Interviewer: The target is a bacterial DUF4143 domain-containing protein, with the sequence: MNPKKVYCVDNGVVFVTSPSFTRDEGRRLENMVFAELRRRYSEIFYYNENRKECDFIVVRNSVPQLAIQVCYALTAENRKREVDGLLDALSFFKMGHGLILTYNQHDKFSVGDKTIEALPVSEYFKD

The starting antibody Fv, numbered sequentially along each chain, is: VH: QVQLVQSGAEVKKPGSSVKVSCKASGGSSSSYVIGWVRQAPGQGLEWMGVIYIASGAKDYPQRFQGRVTITADESTATAYMELRSLRSDDTAVYYCARLNTSPLQPNSLDYWGQGTLVTVSS VL: DIQMTQSPSSLSASVGDRVTITCRASDMVGNELNWYQHKPGEAPKLLIYSASSLHTGVPSRFSGSGSGTDFTLTINNLQPEDFATYYCQQTFDDDYSFGGGTKVEIK

Here is the predicted structure of the unmutated complex.
């Protein structure tokens, strides 16, 4: 297996005047997801294989249980890359379900025998 | 709709072993995750372990280590639970159940087999 | 290993009553707590997952609450079909242990 890394995130104070689709907003959302995952789980990994990326793989009891992409917004420009990265991680870890956490988008679809669900970060972590 | 169909009731002697099968069908995925739960007469539910059929990953509580073997045949979507060195207090109804792996419903047992009665008597 | 302690072990109630069942974990389980209903001759049925989320098809008179170590299942307006044994289950560690059960009987 390729090496895995634990995200260690330093959130500086950043002024936010309005929501926008920027790389900074995506990193902010990803940082918020990591912070919440760290409160709940001890083994959180980043997947990167053959230029396919998946932001977080959560492992519990030596079993991969969550595969999560974080994407502020899915657009025509980034959808294929984000979905393909998640699908590659699901195939590699032999998982059937993947998650895309967004700012405000909902979707649910299947590719082969894999199910992908997209929903806002705030809704997923509300409980 | 996921359906789980278990093998039939068995009568066993102490010291022997039993192997209960659980065939999964339905749903959109062949990556079933099957947990095993038993209930002895007059007792509550007891967790026995889990297998992830696609990866072969499995885990058992420490109290069953050495006596339980949980296996699977991915091609037939069938999980098996074998309990060895049977004792009279292993008399129970044995259930298989699908462990939900959706991130929105994690680790819940949402579909159950019909149960398999195993009677251990001399 | 995390022990789950349910109370009471049994209770008697009438149709229309509000009943409350508690479940306590010996160590933190976050919200990884499920509730099941079990009637003789049938397989168990999932009622509540993630401590408070209602499983599809379960009547809204059932509710779950709590987090960490202390959890409650509440049945409002008890119906004849609700007389059963109820079990909590934690899924936080590698032994997905159940509580001892609470039998709800007709008064």
């Amino acid at each position: 297996m390729n090496p895995k890394k634990v995200y260690c995130v330093d959130n500086g104070v950043v002024f936010v005047t309005s929501p926008s689709f920027t790389r900074d907003e995506g990193r902010r959302l990803e940082n918020m997801v990591f912070a919440e995952l760290r409160r709940r789980y001890s083994e959180i990994f980043y997947y990167n294989e053959n230029r396919k990326e998946c932001d977080f793989i959560v492992v519990r009891n030596s079993v991969p249980q969550l595969a999560i992409q974080v994407c502020y917004a899915l657009t025509a420009e980034n959808r294929k890359r984000e979905v393909d990265g998640l699908l590659d991680a699901l195939s590699f870890f032999k998982m059937g379900h993947g998650l895309i956490l967004t700012y405000n988008q909902h979707d649910k679809f299947s590719v082969g025998d894999k199910t992908i669900e997209a929903l806002p970060v705030s809704e997923y972590f509300k409980d | 709709q996921v359906q789980l169909v278990q093998s039939g009731a068995e009568v066993k002697k102490p010291g022997s072993s039993v192997k209960v099968s659980c065939k999964a069908s339905g749903g959109s995925s062949s990556s079933y995750v099957i947990g095993w739960v038993r209930q002895a007469p007059g007792q509550g539910l007891e967790w026995m372990g889990v297998i992830y059929i696609a990866s072969g990953a499995k885990d058992y509580p420490q109290r069953f280590q050495g006596r339980v073997t949980i296996t699977a045949d991915e091609s037939t979507a069938t999980a098996y639970m074998e309990l060895r060195s049977l004792r009279s207090d292993d008399t129970a109804v044995y259930y298989c159940a699908r462990l939900n792996t959706s991130p929105l419903q994690p680790n819940s047992l949402d579909y159950w087999g019909q149960g398999t009665l195993v009677t251990v008597s001399s | 290993d995390i022990q789950m302690t349910q109370s009471p072990s049994s209770l008697s109630a009438s149709v229309g009553d509000r009943v409350t069942i508690t479940c306590r974990a010996s160590d933190m389980v976050g919200n990884e707590l499920n509730w099941y209903q079990h009637k003789p001759g049938e397989a168990p049925k999932l009622l509540i997952y993630s401590a408070s989320s209602l499983h599809t098809g379960v009547p809204s008179r059932f509710s779950g609450s709590g987090s960490g170590t202390d959890f409650t299942l509440t049945i409002n307006n008890l119906q004849p079909e609700d007389f059963a044994t109820y079990y909590c289950q934690q899924t936080f560690d590698d032994d997905y242990s159940f509580g001892g059960g609470t039998k709800v009987e007709i008064k």

Designer: All structures and binding effects here are computed rather than measured, and may be mistaken.

Interviewer: In the first trial, is the binder weaker or stronger with heavy-chain Y52W and light-chain D94N?

Designer: Weaker, by prediction. Heavy-chain Tyr52 in CDR-H2 rests against target Val63, and light-chain Asp94 in CDR-L3 against target Asn61. The variant has no reliable pose, so added bulk and lost charge are both only suspects. The starting design remains the template.

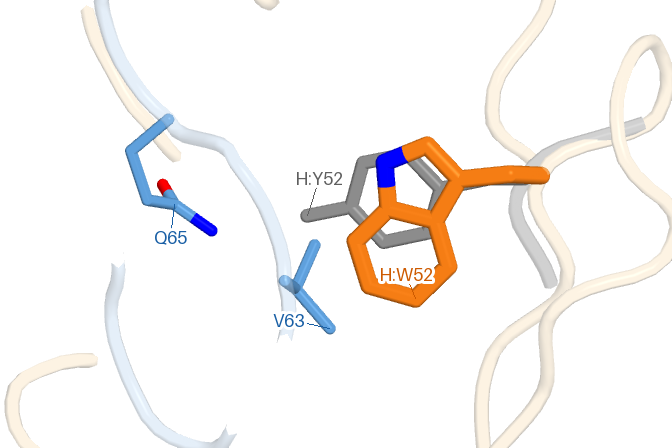
Heavy-chain Y52W near target Val63 and Gln65, with the old side chain gray, the new one orange and target residues blue. Each close-up shows one of several predicted models, with close polar atoms joined by dashes; the text follows the consensus of the predictions, so the two can differ.

Interviewer: Is heavy-chain S102Y with light-chain S53V and F92L harmful or helpful?

Designer: Predicted to be harmful. In the template, heavy-chain Ser102 in CDR-H3 meets target His97, the backbone of light-chain Phe92 hydrogen-bonds to target Arg60, and light-chain Ser53 has no stable partner. The new pose is uncertain and no change can be singled out, so none is kept.

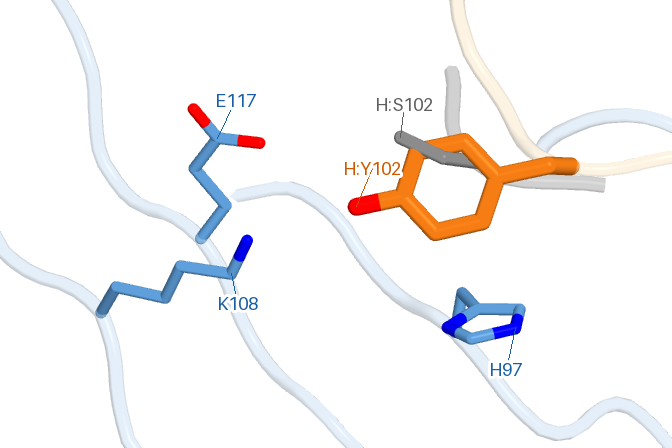
Heavy-chain S102Y near target His97, Lys108 and Glu117.

Interviewer: What's heavy-chain S102H alone likely to do to binding?

Designer: Likely diminish it. An imidazole replaces the small serine beside target His97, and the binder can no longer be placed confidently. The ring may fit poorly in this template, which stays.

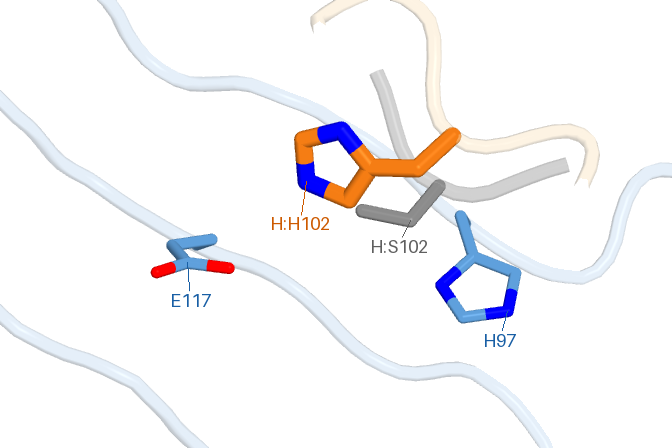
Heavy-chain S102H laid onto the earlier pose, near target His97 and Glu117.

Interviewer: In the model, does heavy-chain T101F tighten or loosen the complex?

Designer: It loosens the modelled complex, so it is dropped. Heavy-chain Thr101 only grazes target Gln65 and His97. Phenylalanine yields no trustworthy pose, perhaps because a rigid ring is hard to accommodate there.

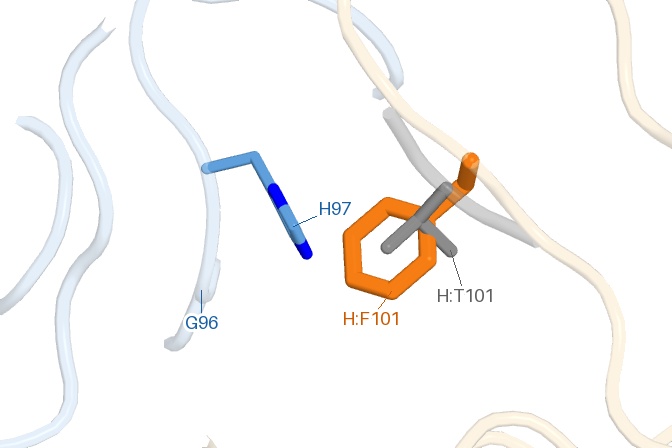
Heavy-chain T101F laid onto the earlier pose, near target Gly96 and His97.

Interviewer: Do heavy-chain S28G and A54P make the binder stick better?

Designer: No, predicted binding is worse, and neither is kept. Heavy-chain Ser28 in CDR-H1 brushes target Asp113, and heavy-chain Ala54 brushes target Lys94. Glycine frees a backbone and proline restricts it, so either could disturb its loop, but the pose is too uncertain to tell.

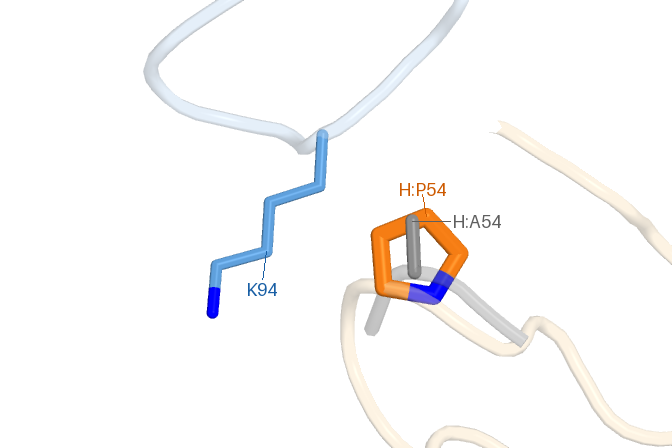
Heavy-chain A54P near target Lys94.

Interviewer: Weaker or stronger with heavy-chain N107F?

Designer: Computed to be weaker, so the template stands. Heavy-chain Asn107 in CDR-H3 hydrogen-bonds to target Gln65. A phenyl ring cannot make that bond, which may be why no clear pose emerges.

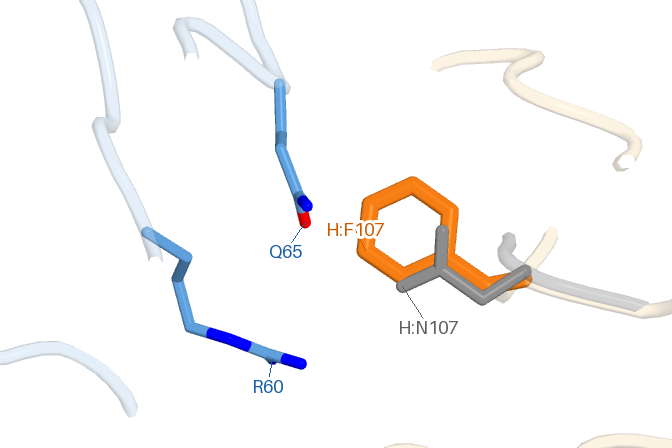
Heavy-chain N107F laid onto the earlier pose, near target Arg60 and Gln65.

Interviewer: Are light-chain D93T and Y96Q harmful or helpful?

Designer: Harmful in the prediction, and both are discarded. Light-chain Asp93 lightly touches target Asn61, and light-chain Tyr96 target Gln65. The variant loses a negative charge and a ring, and its placement is unreliable. Such faint contacts don't explain the result.

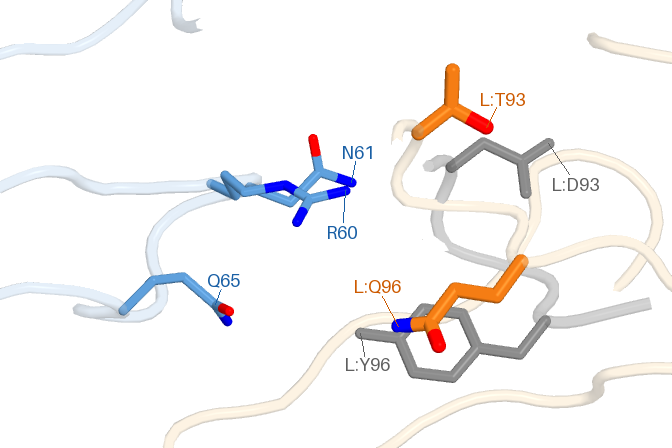
Light-chain D93T and Y96Q near target Arg60, Asn61 and Gln65.

Interviewer: What are heavy-chain T101F and L109P with light-chain E32Y likely to do?

Designer: Likely diminish binding, so the template is unchanged. Light-chain Glu32 in CDR-L1 forms a salt bridge with target Arg60, which tyrosine cannot. But heavy-chain T101F is already unfavorable alone, and proline could distort CDR-H3 even though heavy-chain Leu109 makes no lasting contact. With no dependable pose, the causes stay entangled.

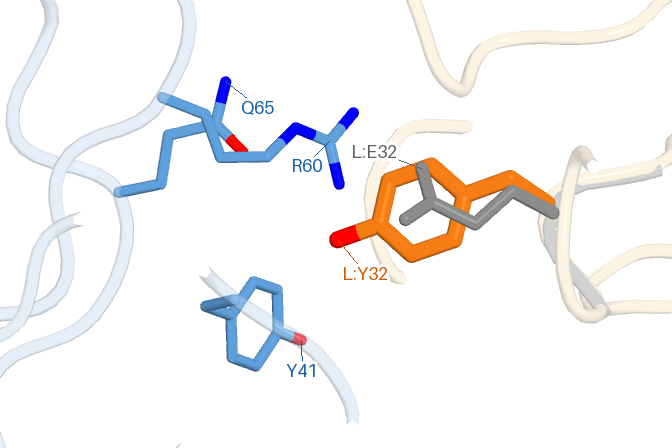
Light-chain E32Y laid onto the earlier pose, near target Tyr41, Arg60 and Gln65.

Interviewer: Does heavy-chain A57L tighten or loosen the modelled complex?

Designer: It tightens it in the model. Heavy-chain Ala57 in CDR-H2 skims target Val63, whereas leucine reaches target Ser62 and Pro64. A longer nonpolar side chain plausibly suits the proline ring, though these light contacts explain the gain only partly. This becomes the template.

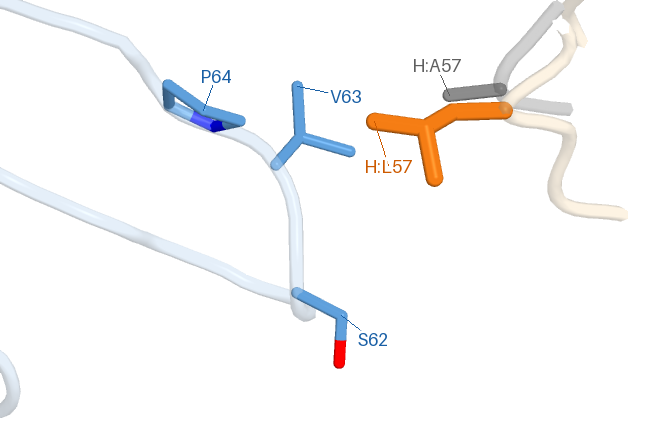
Heavy-chain A57L near target Ser62, Val63 and Pro64.

Interviewer: Do heavy-chain L57V, D59Y and L104F make it stick better?

Designer: No, predicted binding is far worse. Heavy-chain Leu104 nestles against target Glu117, Leu119 and Tyr124, heavy-chain Asp59 grazes target Asn61, and heavy-chain Leu57 grazes target Ser62 and Pro64. Valine shortens that reach while the rings add bulk, but without a credible pose I can't apportion blame. All are dropped.

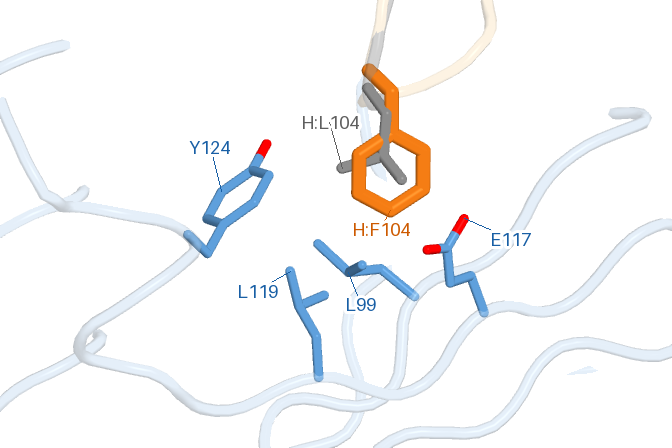
Heavy-chain L104F near target Leu99, Glu117, Leu119 and Tyr124.

Interviewer: Weaker or stronger with light-chain F92W?

Designer: Stronger, by prediction. Light-chain Phe92 meets target Arg60 through a backbone hydrogen bond, while tryptophan lies against target Tyr41 and Arg60. Its broader ring probably suits those flat aromatic and guanidinium groups. Heavy-chain Pro103 also gains contact with target Tyr124. This is the new template.

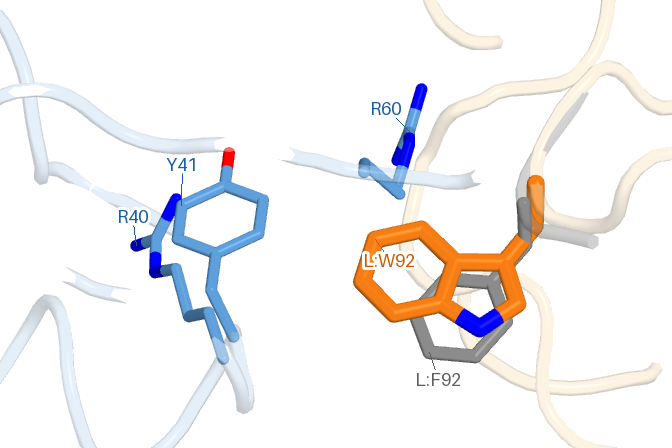
Light-chain F92W near target Arg40, Tyr41 and Arg60.

Interviewer: Are heavy-chain Y52Q and S102H together harmful or helpful?

Designer: Very helpful, in the prediction. Heavy-chain Gln52 keeps tyrosine's contact with target Val63 and adds hydrogen bonds to the backbone of target Phe93 and Lys94. Heavy-chain His102 lies against target His97, as serine did.

The pose also shifts. Heavy-chain Ser30, Val50 and Ala54 now meet target Met95, Asn61 and Lys94, respectively. Heavy-chain Ser55 leaves target Lys94, heavy-chain Pro103 leaves target Tyr124, and light-chain Trp92 leaves target Tyr41.

Glutamine's flexible amide is a plausible contributor, but it is never tried alone. Since heavy-chain S102H is unfavorable in the starting design, its effect may depend on its surroundings. Both join the template.

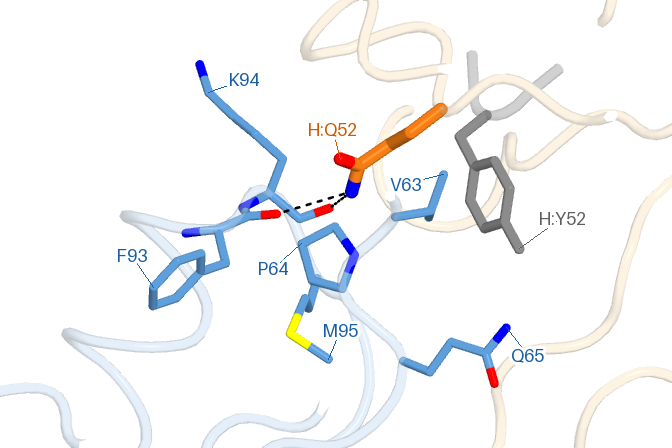
Heavy-chain Y52Q near target Val63, Pro64, Gln65, Phe93, Lys94 and Met95.

Interviewer: What are heavy-chain T101M with light-chain N31S and W92F likely to do?

Designer: Likely enhance binding. Heavy-chain Met101 settles against target Gln65, which threonine only grazed, perhaps bending to fit where phenylalanine could not. Light-chain position 31 has no steady partner either way. Light-chain Phe92 retains tryptophan's contact with target Arg40 and its backbone hydrogen bonds to target Arg40 and Arg60, so the larger ring seems dispensable in this pose. Light-chain Tyr96 loses a hydrogen bond to target Gln65. The changes share the credit and all enter the template.

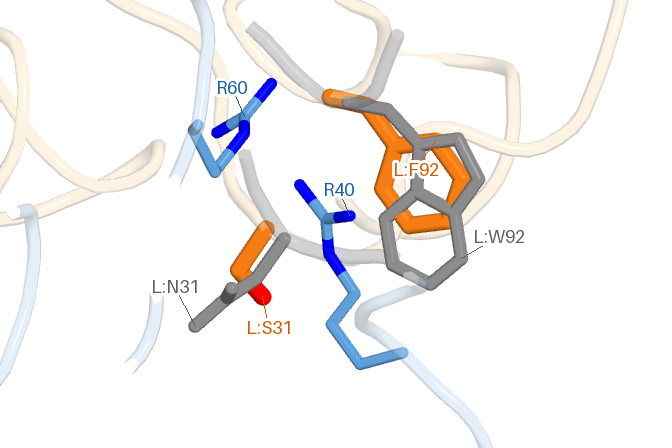
Light-chain W92F and N31S, shown with target Arg40 and Arg60.

Interviewer: Does light-chain T91K tighten or loosen the modelled complex?

Designer: It loosens it in the model. Light-chain Lys91 keeps threonine's backbone hydrogen bond to target Arg60, but light-chain Glu32 loses its salt bridge to that arginine, and light-chain Phe92 its backbone bond to target Arg40. A long, positive side chain probably upsets this arginine-rich patch. The change is dropped.

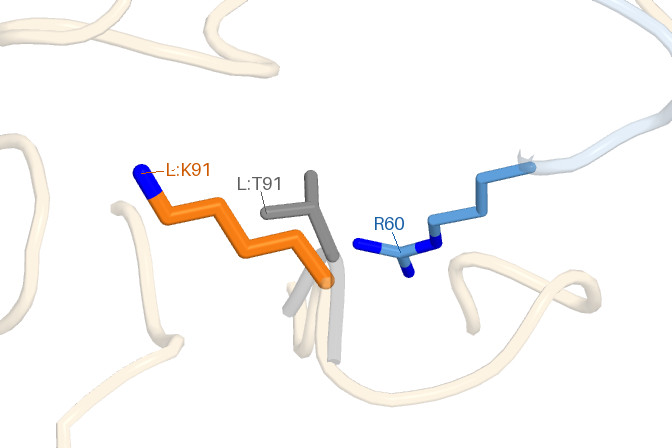
Light-chain T91K near target Arg60.

Interviewer: Which design is best overall?

Designer: The one carrying heavy-chain Y52Q, A57L, T101M and S102H with light-chain N31S. It has a confident pose and is predicted to bind far better than the start: VH: QVQLVQSGAEVKKPGSSVKVSCKASGGSSSSYVIGWVRQAPGQGLEWMGVIQIASGLKDYPQRFQGRVTITADESTATAYMELRSLRSDDTAVYYCARLNMHPLQPNSLDYWGQGTLVTVSS VL: DIQMTQSPSSLSASVGDRVTITCRASDMVGSELNWYQHKPGEAPKLLIYSASSLHTGVPSRFSGSGSGTDFTLTINNLQPEDFATYYCQQTFDDDYSFGGGTKVEIK

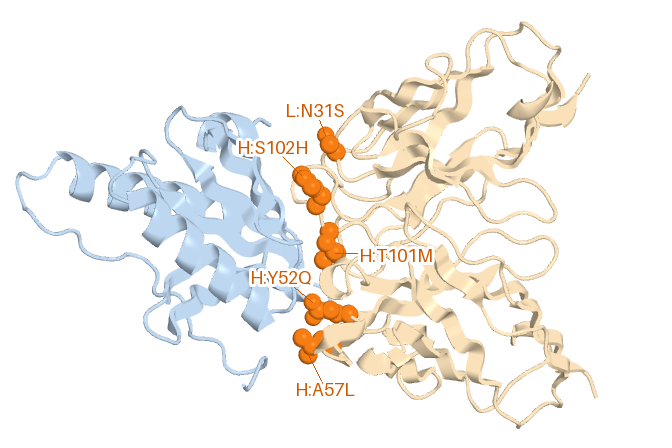
The final complex, with the target pale blue, the binder pale orange and side chains that differ from the start as orange spheres.

Interviewer: What does this target want from a binder?

Designer: Around target Arg40 and Arg60, the predictions favor acidic side chains at light-chain 32 and 94, backbone hydrogen bonds from light-chain 91 to 93, and an aromatic ring at light-chain 92.

In CDR-H2, they favor leucine at 57 against target Pro64 and, in combination with heavy-chain His102, glutamine at 52 reaching the backbone of target Phe93 and Lys94. In the favored CDR-H3, flexible Met101 and polar Asn107 meet target Gln65, His102 and Pro103 meet target His97, and nonpolar Leu104 meets target Glu117 and Tyr124.

They argue against phenylalanine at heavy-chain 101 or 107, lysine at light-chain 91, and histidine at heavy-chain 102 as a lone change to the starting design.